Editing a minibinder against an Amycolatopsis DUF3558 domain-containing protein

Target sequence: MAAADVLKSMDACTVLNQLLAGQGFDQGERKTTRNECVATKLDYGGLGIALDPVQNLAELQAQLPGTTGLQISGRKALMGQPSGPGSCEVGLEVDEHARAVVIASISRSDLRDQVCTAAQELATKLEPVLPRG

Starting binder sequence: DLVEKIERIIKRIFEQMGLKDENLFEQVLEKVLRRVKDQELTEEELEAEVEAVVAKEVIEFIFEERRQ

Co-folded model of the target and the binder:
């Protein structure tokens, strides 16, 4: 089964809620037309994932200039800050036409400098769940 | 007066995060008002609710920007 087809069979909110279990987040809210999910925690901020079976990392780099390359548990990834210092996005390679994206948004000013660490930590939890050969 | 208070909080957070999209601001305001309309909240509690809505709306805004 192609990795993109595996992504289509996954539910972003089921995955996100499992990854955040026991951490005080509200249940993730389903986005019905796209496989995307966002969960929030009072006095902290929000975390989201998108399971994208049609776009790759090169397209992410074009959409968010200034990303830097990294590896998450040996998987190719990109990281950048869309919309300034309060958010951080990590894209994980799934296939040549598929990716998974993690976004952290920390609107609480005393925690905001942790936003890219938060995104990377969620991406590290997400990586082993993603398909690959 | 509640609206003005909420607007002040959103403006402060947006300035701190470097957000300047007016449509995003209006969406946050509308959703905060619906979320808190029937509640008696301290200013600290109201700020926490606004912060949560901003975080969610920012993530959804970014996801929308990633659409083809």
């Amino acid at each position: 089964m192609a990795a993109a087809d595996v992504l289509k069979s996954m539910d972003a909110c089921t995955v996100l809620n499992q990854l955040l279990a026991g951490q005080g987040f509200d249940q993730g809210e389903r986005k019905t037309t796209r496989n995307e999910c966002v969960a929030t925690k009072l006095d902290y901020g929000g975390l989201g994932i998108a399971l994208d079976p049609v776009q790759n990392l090169a397209e992410l780099q074009a959409q968010l200039p200034g990303t830097t390359g990294l590896q998450i548990s040996g998987r190719k990834a990109l990281m950048g800050q869309p919309s300034g210092p309060g958010s951080c996005e990590v894209g994980l390679e799934v296939d040549e036409h598929a990716r998974a994206v993690v976004i952290a948004s920390i609107s609480r000013s005393d925690l905001r400098d942790q936003v890219c660490t938060a995104a990377q930590e969620l991406a590290t939890k997400l990586e082993p769940v993603l398909p690959r050969g | 007066d509640l609206v003005e208070k909420i607007e002040r909080i959103i403006k402060r957070i947006f300035e701190q995060m470097g957000l300047k999209d007016e449509n995003l601001f209006e969406q946050v305001l509308e959703k905060v008002l619906r979320r808190v309309k029937d509640q008696e909240l301290t200013e600290e509690e109201l700020e926490a609710e606004v912060e949560a809505v901003v975080a969610k709306e920012v993530i959804e805004f970014i996801f929308e920007e990633r659409r083809q």

All structures here are computer models, and the effects on binding are predicted from them rather than measured.

1. In the binder's third helix, Ala48 grazes target Leu42 and Asp43, while Arg66 touches target Leu60 and Gln63 and pairs with Glu89. What do Ala48→Gln and Arg66→Pro do? They are predicted to be strongly deleterious. Gln48 adds nothing, and Pro66 makes no lasting contact. Proline probably disturbs the helix end, since neighboring Arg67 also loses its partners.

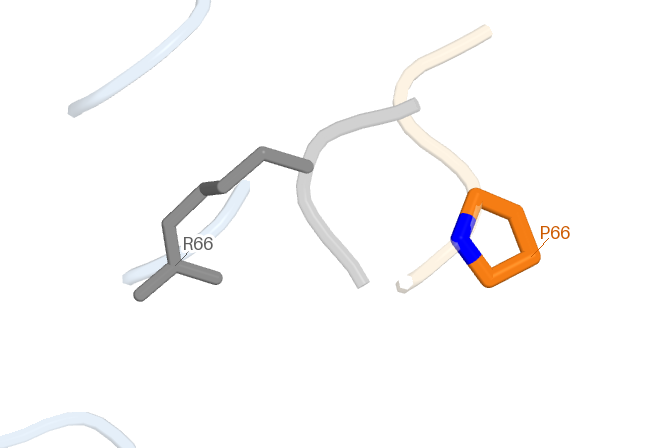
Arg66→Pro, with the old binder laid onto the new pose, shows old side chains in gray and new in orange, while no target residue (blue in other close-ups) is near enough to draw. Throughout, dashed lines are the polar contacts of just the one model drawn; a bond that most other predictions lack is treated as absent in the text.

2. Binder loop residue Leu19 brushes target Ser83, and third-helix Phe63 covers target Glu36, Val38, Gly48, Ile49, Ala50 and Ile103. How do Leu19→Phe and Phe63→Ile fare? The pair is predicted to be deleterious. Phe19 rests on Ser83, but Ile63 reaches only Glu36 and Ile103, suggesting that this largely nonpolar patch needs a broad ring.

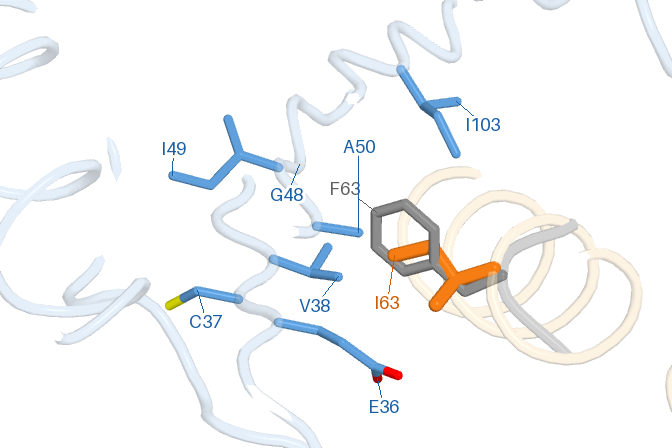
Phe63→Ile with target Glu36, Val38, Ala50 and Ile103.

3. Along the third helix, Ala55 sits against target Gly45 and Ser105, while Lys56, Arg66 and Arg67 pair with target Glu29, Glu89 and Glu36, respectively. What follows from Ala55→Tyr, Lys56→Arg, Arg66→Lys and Arg67→Gln? The predicted effect is deleterious. Arg56 and Lys66 preserve their salt bridges, but Gln67 cannot. Tyr55 hydrogen-bonds to target Ser107, yet its bulk may displace binder Glu51, which loses its own bond there.

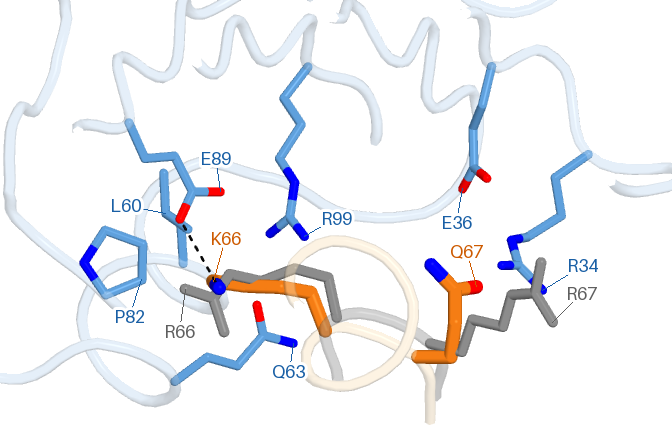
Arg66→Lys and Arg67→Gln with target Arg34, Glu36 and Glu89.

4. Third-helix Ile59 nestles among target Val38, Gly46, Leu47, Ile103 and Ser105, and terminal Gln68 skims target Gln55. What if Ile59→Tyr and Gln68→Val accompany Ala48→Asn and Arg67→Gln? This design is predicted to be strongly deleterious, and the model cannot place it reliably. Tyrosine may be too large for the isoleucine's site, though the cause is not isolated.

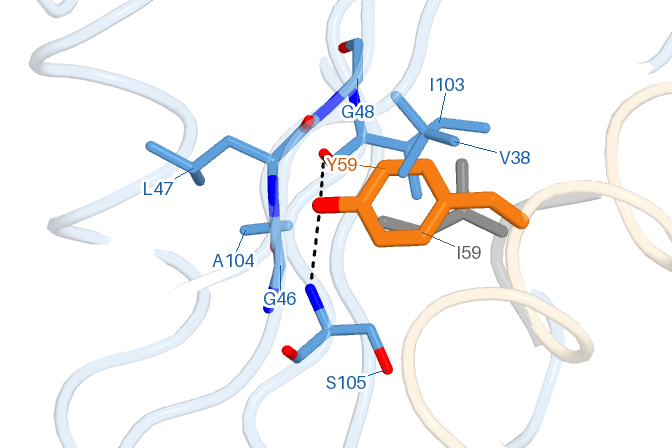
Ile59→Tyr with target Val38, Gly46 and Ile103.

5. Binder Lys56 and Arg66 each form a salt bridge. How do Lys56→Arg and Arg66→Val compare with the baseline? They are predicted to be neutral. Arg56 pairs with target Asp26 as well as Glu29. Val66 gives up Glu89 but keeps its backbone hydrogen bonds and meets target Leu60 and Leu64, so that bridge appears replaceable.

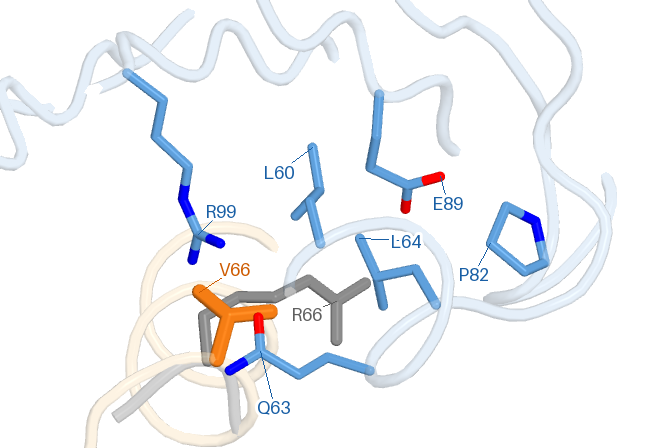
Arg66→Val with target Leu60, Gln63, Leu64 and Glu89.

6. Suppose Arg66→Val comes with Phe63→Leu, replacing the ring over the target's strands. What happens? The result is predicted to be strongly deleterious. Like isoleucine, Leu63 retains only target Glu36 and Ile103. Because Val66 was tolerated in design 5, the missing ring is the likelier cause.

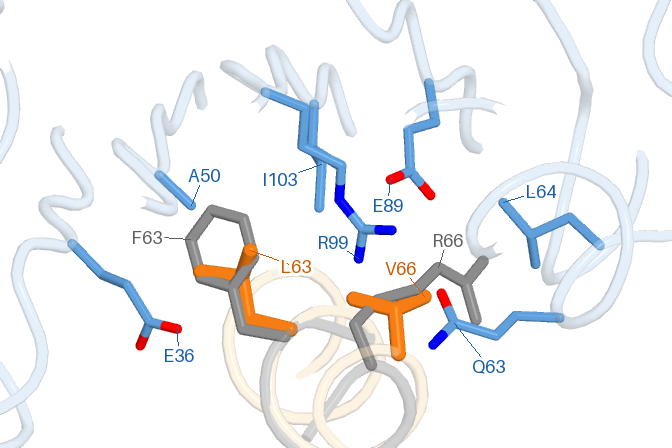
Arg66→Val and Phe63→Leu with target Glu36, Leu64 and Ile103.

7. First-helix Ile13 lightly touches target Ser107, while binder Ala55, Lys56 and Ile59 lie across the target's strands. What comes of Ile13→Asp, Ala55→Tyr, Lys56→Asn and Ile59→Phe? Together they are predicted to be strongly deleterious, leaving no dependable pose. Two added rings could crowd the interface, and asparagine cannot form the Glu29 salt bridge.

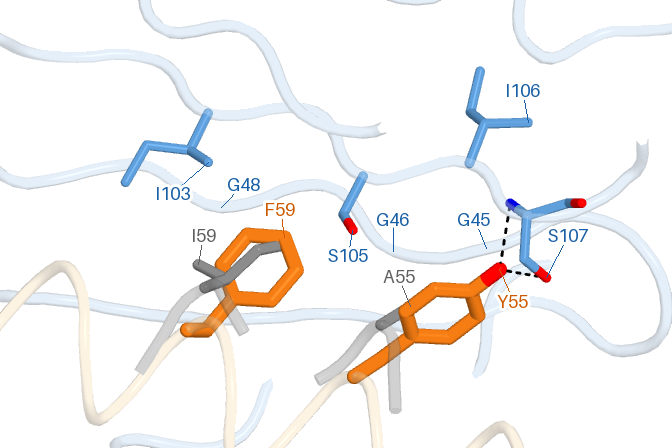
Ile59→Phe and Ala55→Tyr with target Gly45, Gly46 and Ser105.

8. Third-helix Glu51 touches target Ser107 and Arg108 but lies near the like-charged Asp43. What results from Glu51→Tyr with Arg66→Ala, which removes the Glu89 partner? The outcome is predicted to be neutral. Tyr51 packs against Asp43, and both positions keep their backbone hydrogen bonds. Relief of repulsion may offset the lost side-chain contacts at 66.

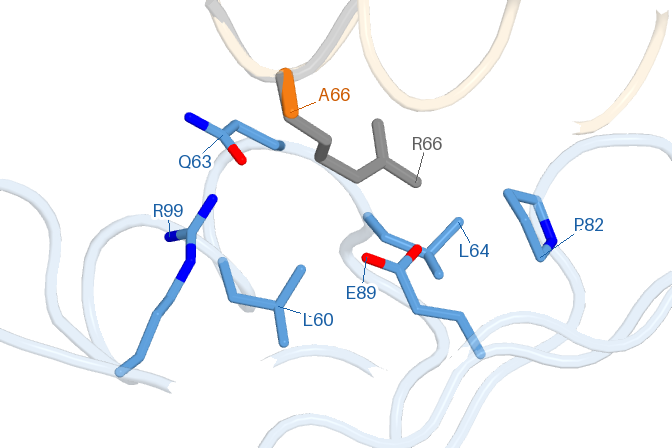
Arg66→Ala with target Leu60, Gln63 and Glu89.

9. First-helix Gln16 grazes target Pro85, Ser109 and Arg112. In the third helix, Glu49 brushes target Leu42, and Ile62 contacts target Pro82 and Ile103. What do Gln16→Glu, Glu49→Gln and Ile62→Phe bring? They are predicted to be beneficial, and all three enter the baseline. Glu16 forms a salt bridge with Arg112, Phe62 lies on target Pro82 and Ser83, and Gln49 stays peripheral. The charge pair and the ring against proline could both contribute.

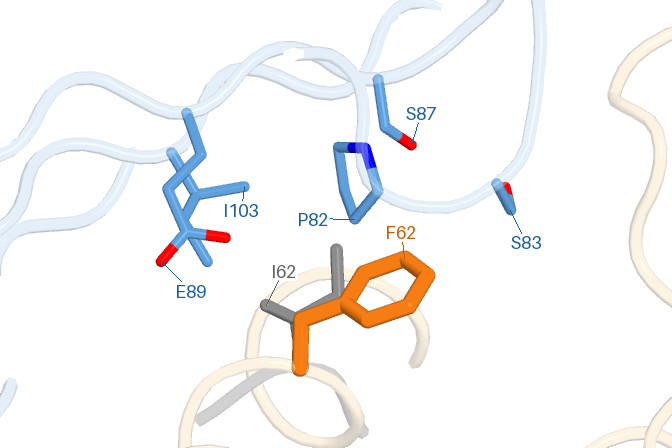
Ile62→Phe with target Pro82, Ser83 and Ile103.

10. Binder Ile59 still contacts target Val38 and Ile103, and Arg67 pairs with target Glu36 near the positive Lys31 and Arg34. How does the baseline respond to Ile59→Tyr and Arg67→Trp? The change is predicted to be strongly deleterious, with no trustworthy placement. Every design with a ring at 59 has ended this way, suggesting limited room.

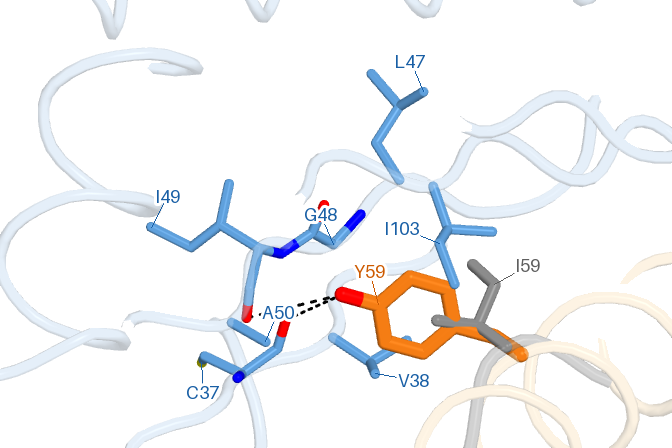
Ile59→Tyr with target Val38, Gly48 and Ile103.

11. Binder Glu16 pairs with target Arg112, and Leu19 skims target Ser83. What about Glu16→Ile and Leu19→Gln? These edits are predicted to be deleterious. Ile16 touches target Ser109 and bonds to Arg112 through its backbone, while Gln19 hydrogen-bonds to Ser83. Those gains apparently fail to repay the lost salt bridge and other lost contacts.

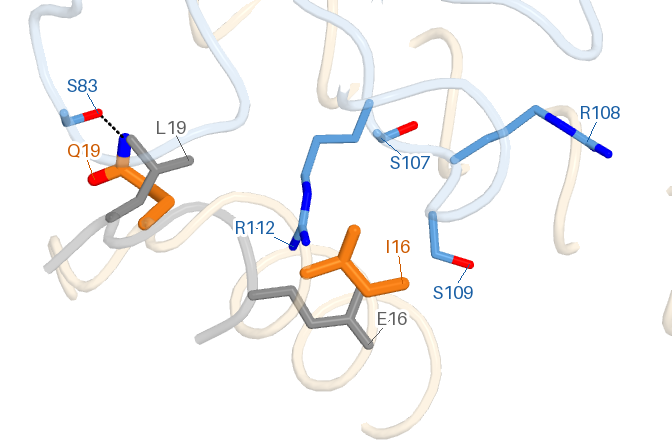
Glu16→Ile and Leu19→Gln with target Ser83, Ser109 and Arg112.

12. Third-helix Val58 rests on target Ser105, and Arg67 faces both attraction and repulsion. Where do Val58→Thr and Arg67→Asn lead? The design is predicted to be beneficial and becomes the baseline. Thr58 makes only faint contact. Asn67 surrenders the Glu36 bridge but still touches target Arg34 and hydrogen-bonds to Gln55, while binder Glu60 pairs with target Lys31. Removing a positive charge beside two others plausibly helps.

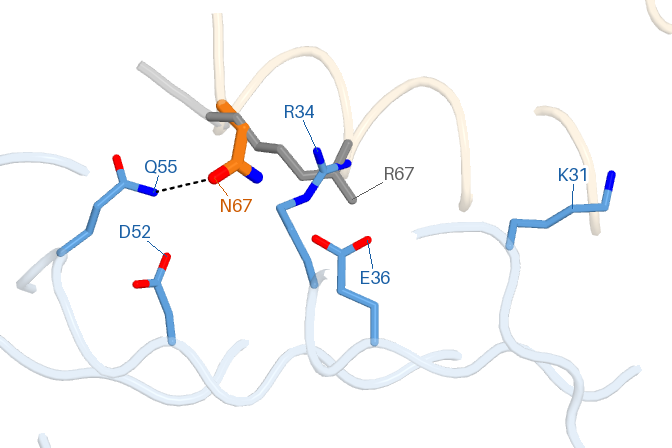
Arg67→Asn with target Lys31, Arg34, Glu36 and Gln55.

13. First-helix Met17 contacts target Gly86, Ser107 and Arg112, Phe63 covers the strand patch, and third-helix Glu64 pairs with target Arg34. What is the effect of Met17→Phe, Phe63→Tyr and Glu64→Ala? It is predicted to be strongly deleterious. Phe17 adds target Ile106, and Tyr63 hydrogen-bonds to the backbone of target Cys37 and Ile49, but Ala64 loses the salt bridge. That loss, or the cost of burying a hydroxyl, may outweigh the gains.

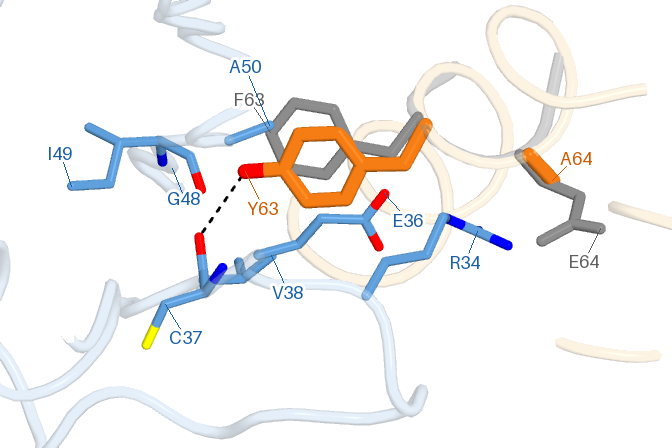
Phe63→Tyr and Glu64→Ala with target Arg34, Cys37 and Ile49.

14. Binder Glu51 now pairs with target Arg108, while Ile59 occupies its mostly nonpolar site. How do Glu51→Asp and Ile59→Asn perform? Both together are predicted to be deleterious. The shorter Asp51 hydrogen-bonds to target Ser107 but misses Arg108. Asn59 bonds to target Gly46, Ile103 and Ser105, probably a poor exchange for hydrophobic packing.

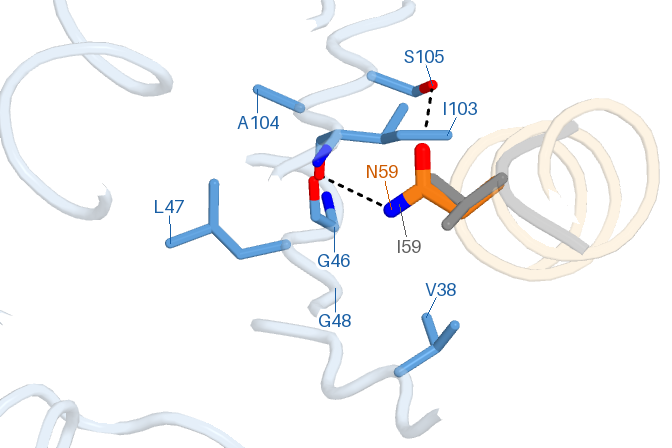
Ile59→Asn with target Val38, Gly46, Ile103 and Ser105.

15. Binder Glu16 engages target Arg112, Ala55 and Ile59 meet the target's strands, and Asn67 bonds to target Gln55. What happens with Glu16→Tyr, Ala55→Arg, Ile59→Ala and Asn67→Gln? The set is predicted to be strongly deleterious, and its pose is uncertain. Likely costs include a lost charge pair, crowding at 55 and a cavity at 59.

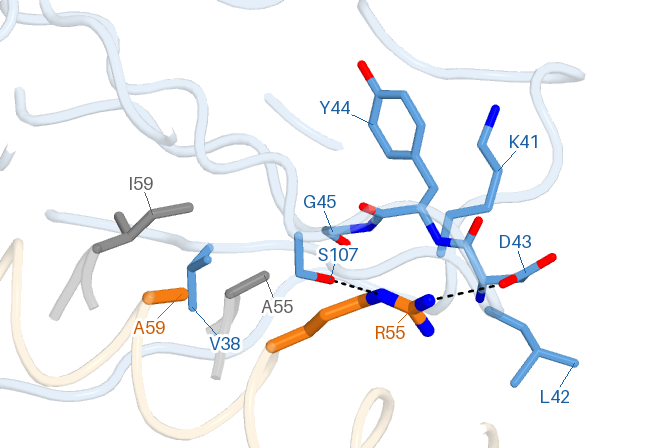
Ala55→Arg and Ile59→Ala with target Val38, Asp43 and Gly45.

16. Binder Glu16 and third-helix Glu60 pair with target Arg112 and Lys31, while Phe62 and Phe63 supply rings. What follows from Glu16→Lys, Glu60→Pro, Phe62→Ala and Phe63→Ala? They are predicted to be strongly deleterious, with no convincing complex. Charge reversal, a helix-breaking proline and the removal of two rings could each be responsible.

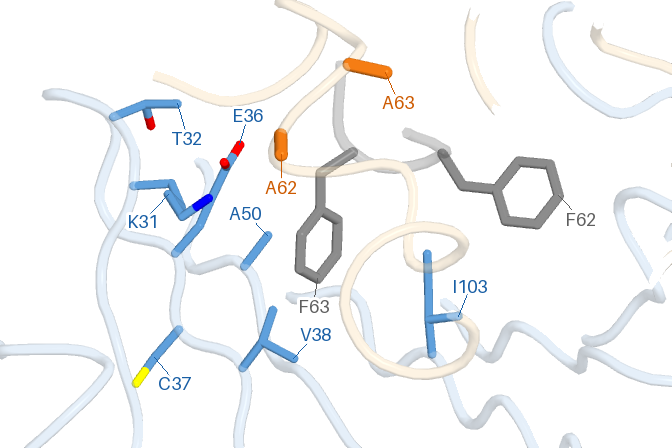
Phe63→Ala and Phe62→Ala, laid onto the earlier design's pose, with target Glu36, Val38 and Ile103.

17. Binder Ile13 grazes target Ser107, Glu60 pairs with target Lys31, and neither second-helix Val32 nor third-helix Phe61 makes steady contact. How do Ile13→Leu, Val32→Ala, Glu60→Leu and Phe61→His fare? The combination is predicted to be beneficial, and all four are carried forward. Leu60 trades the salt bridge for packing on Lys31 and target Val38, perhaps extending the nonpolar interface. Leu13 stays marginal, and contacts reveal no role for Ala32 or His61.

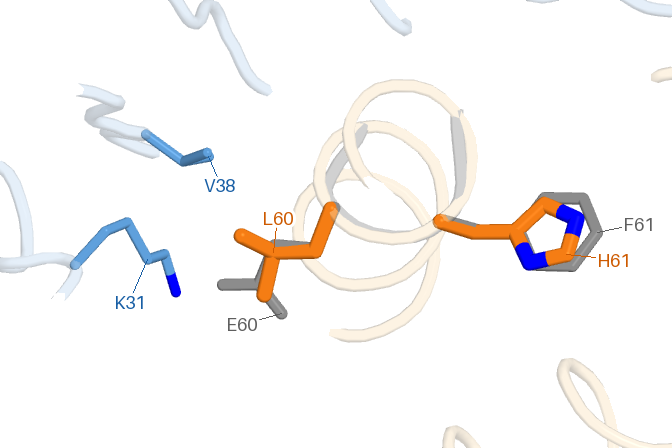
Glu60→Leu and Phe61→His with target Lys31 and Val38.

18. Binder Ala55 still sits against target Gly45 and Ser105, and Arg66 pairs with target Glu89. What do Ala55→Leu and Arg66→Ala do? The predicted result is deleterious. Leu55 exchanges Ser105 for target Thr40, Ala66 keeps only backbone bonds, and binder Glu16 loses its salt bridge. Since Ala66 was tolerated in design 8, leucine's bulk is the stronger suspect.

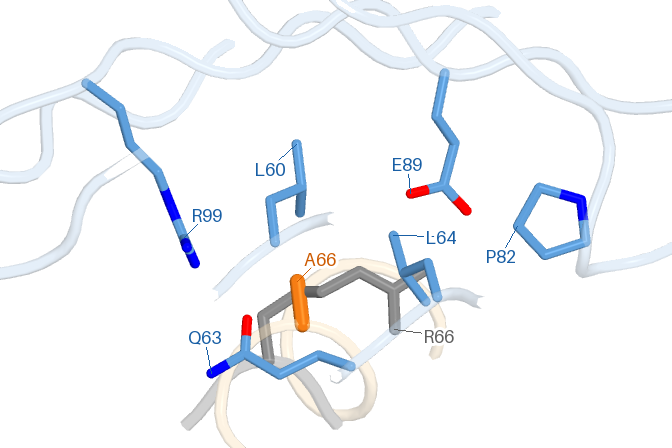
Arg66→Ala with target Gln63, Glu89 and Arg99.

19. Binder Leu19 brushes target Ser83, and Glu64 pairs with target Arg34. What comes of Leu19→Glu and Glu64→Asp? They are predicted to be deleterious. Asp64 keeps the bridge and Glu19 hydrogen-bonds to Ser83, so these contacts do not explain the decline. The binder's loop may shift, as its Gly18 loses a backbone bond to Ser83.

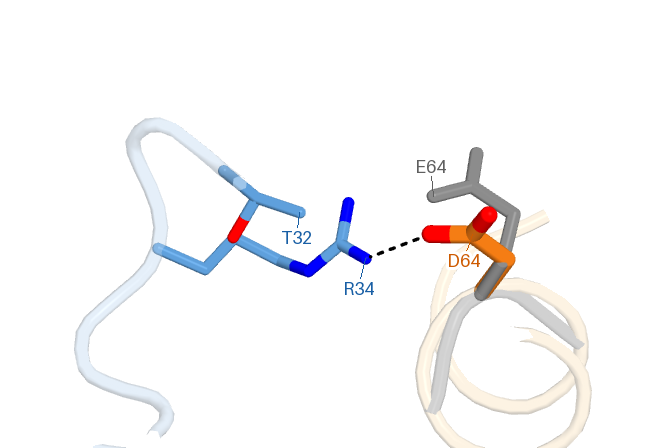
Glu64→Asp with target Thr32 and Arg34.

Design 17 is the best overall. It carries the edits from designs 9, 12 and 17, has a confidently modelled interface, and is predicted to improve greatly on the start.

Final binder sequence: DLVEKIERIIKRLFEEMGLKDENLFEQVLEKALRRVKDQELTEEELEAQVEAVVAKETILHFFEERNQ

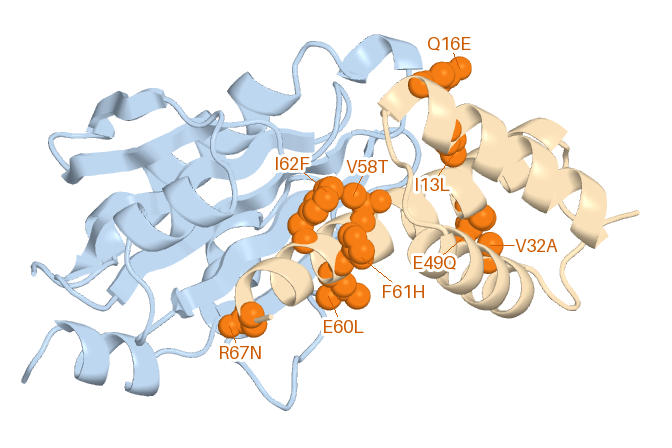
The final complex shows the target in pale blue, the binder in pale orange and side chains that differ from the start as orange spheres.

The predictions favor a binder whose third helix lays nonpolar side chains across the target's strands: a small Ala55, a branched Ile59 and a flat Phe63, flanked by Leu60 at target Val38 and Phe62 at target Pro82. Around this core, they favor binder Glu16, Glu51 and Glu64 opposite target Arg112, Arg108 and Arg34, a positive residue at 56 opposite target Glu29, and an uncharged Asn67. Position 66 appears flexible, apart from proline.

Because the edits came in groups, individual preferences remain inferences. The predictions argue against bulk at binder position 55, aromatic, polar or tiny residues at 59, replacing Phe63 or Leu19, and proline within the third helix.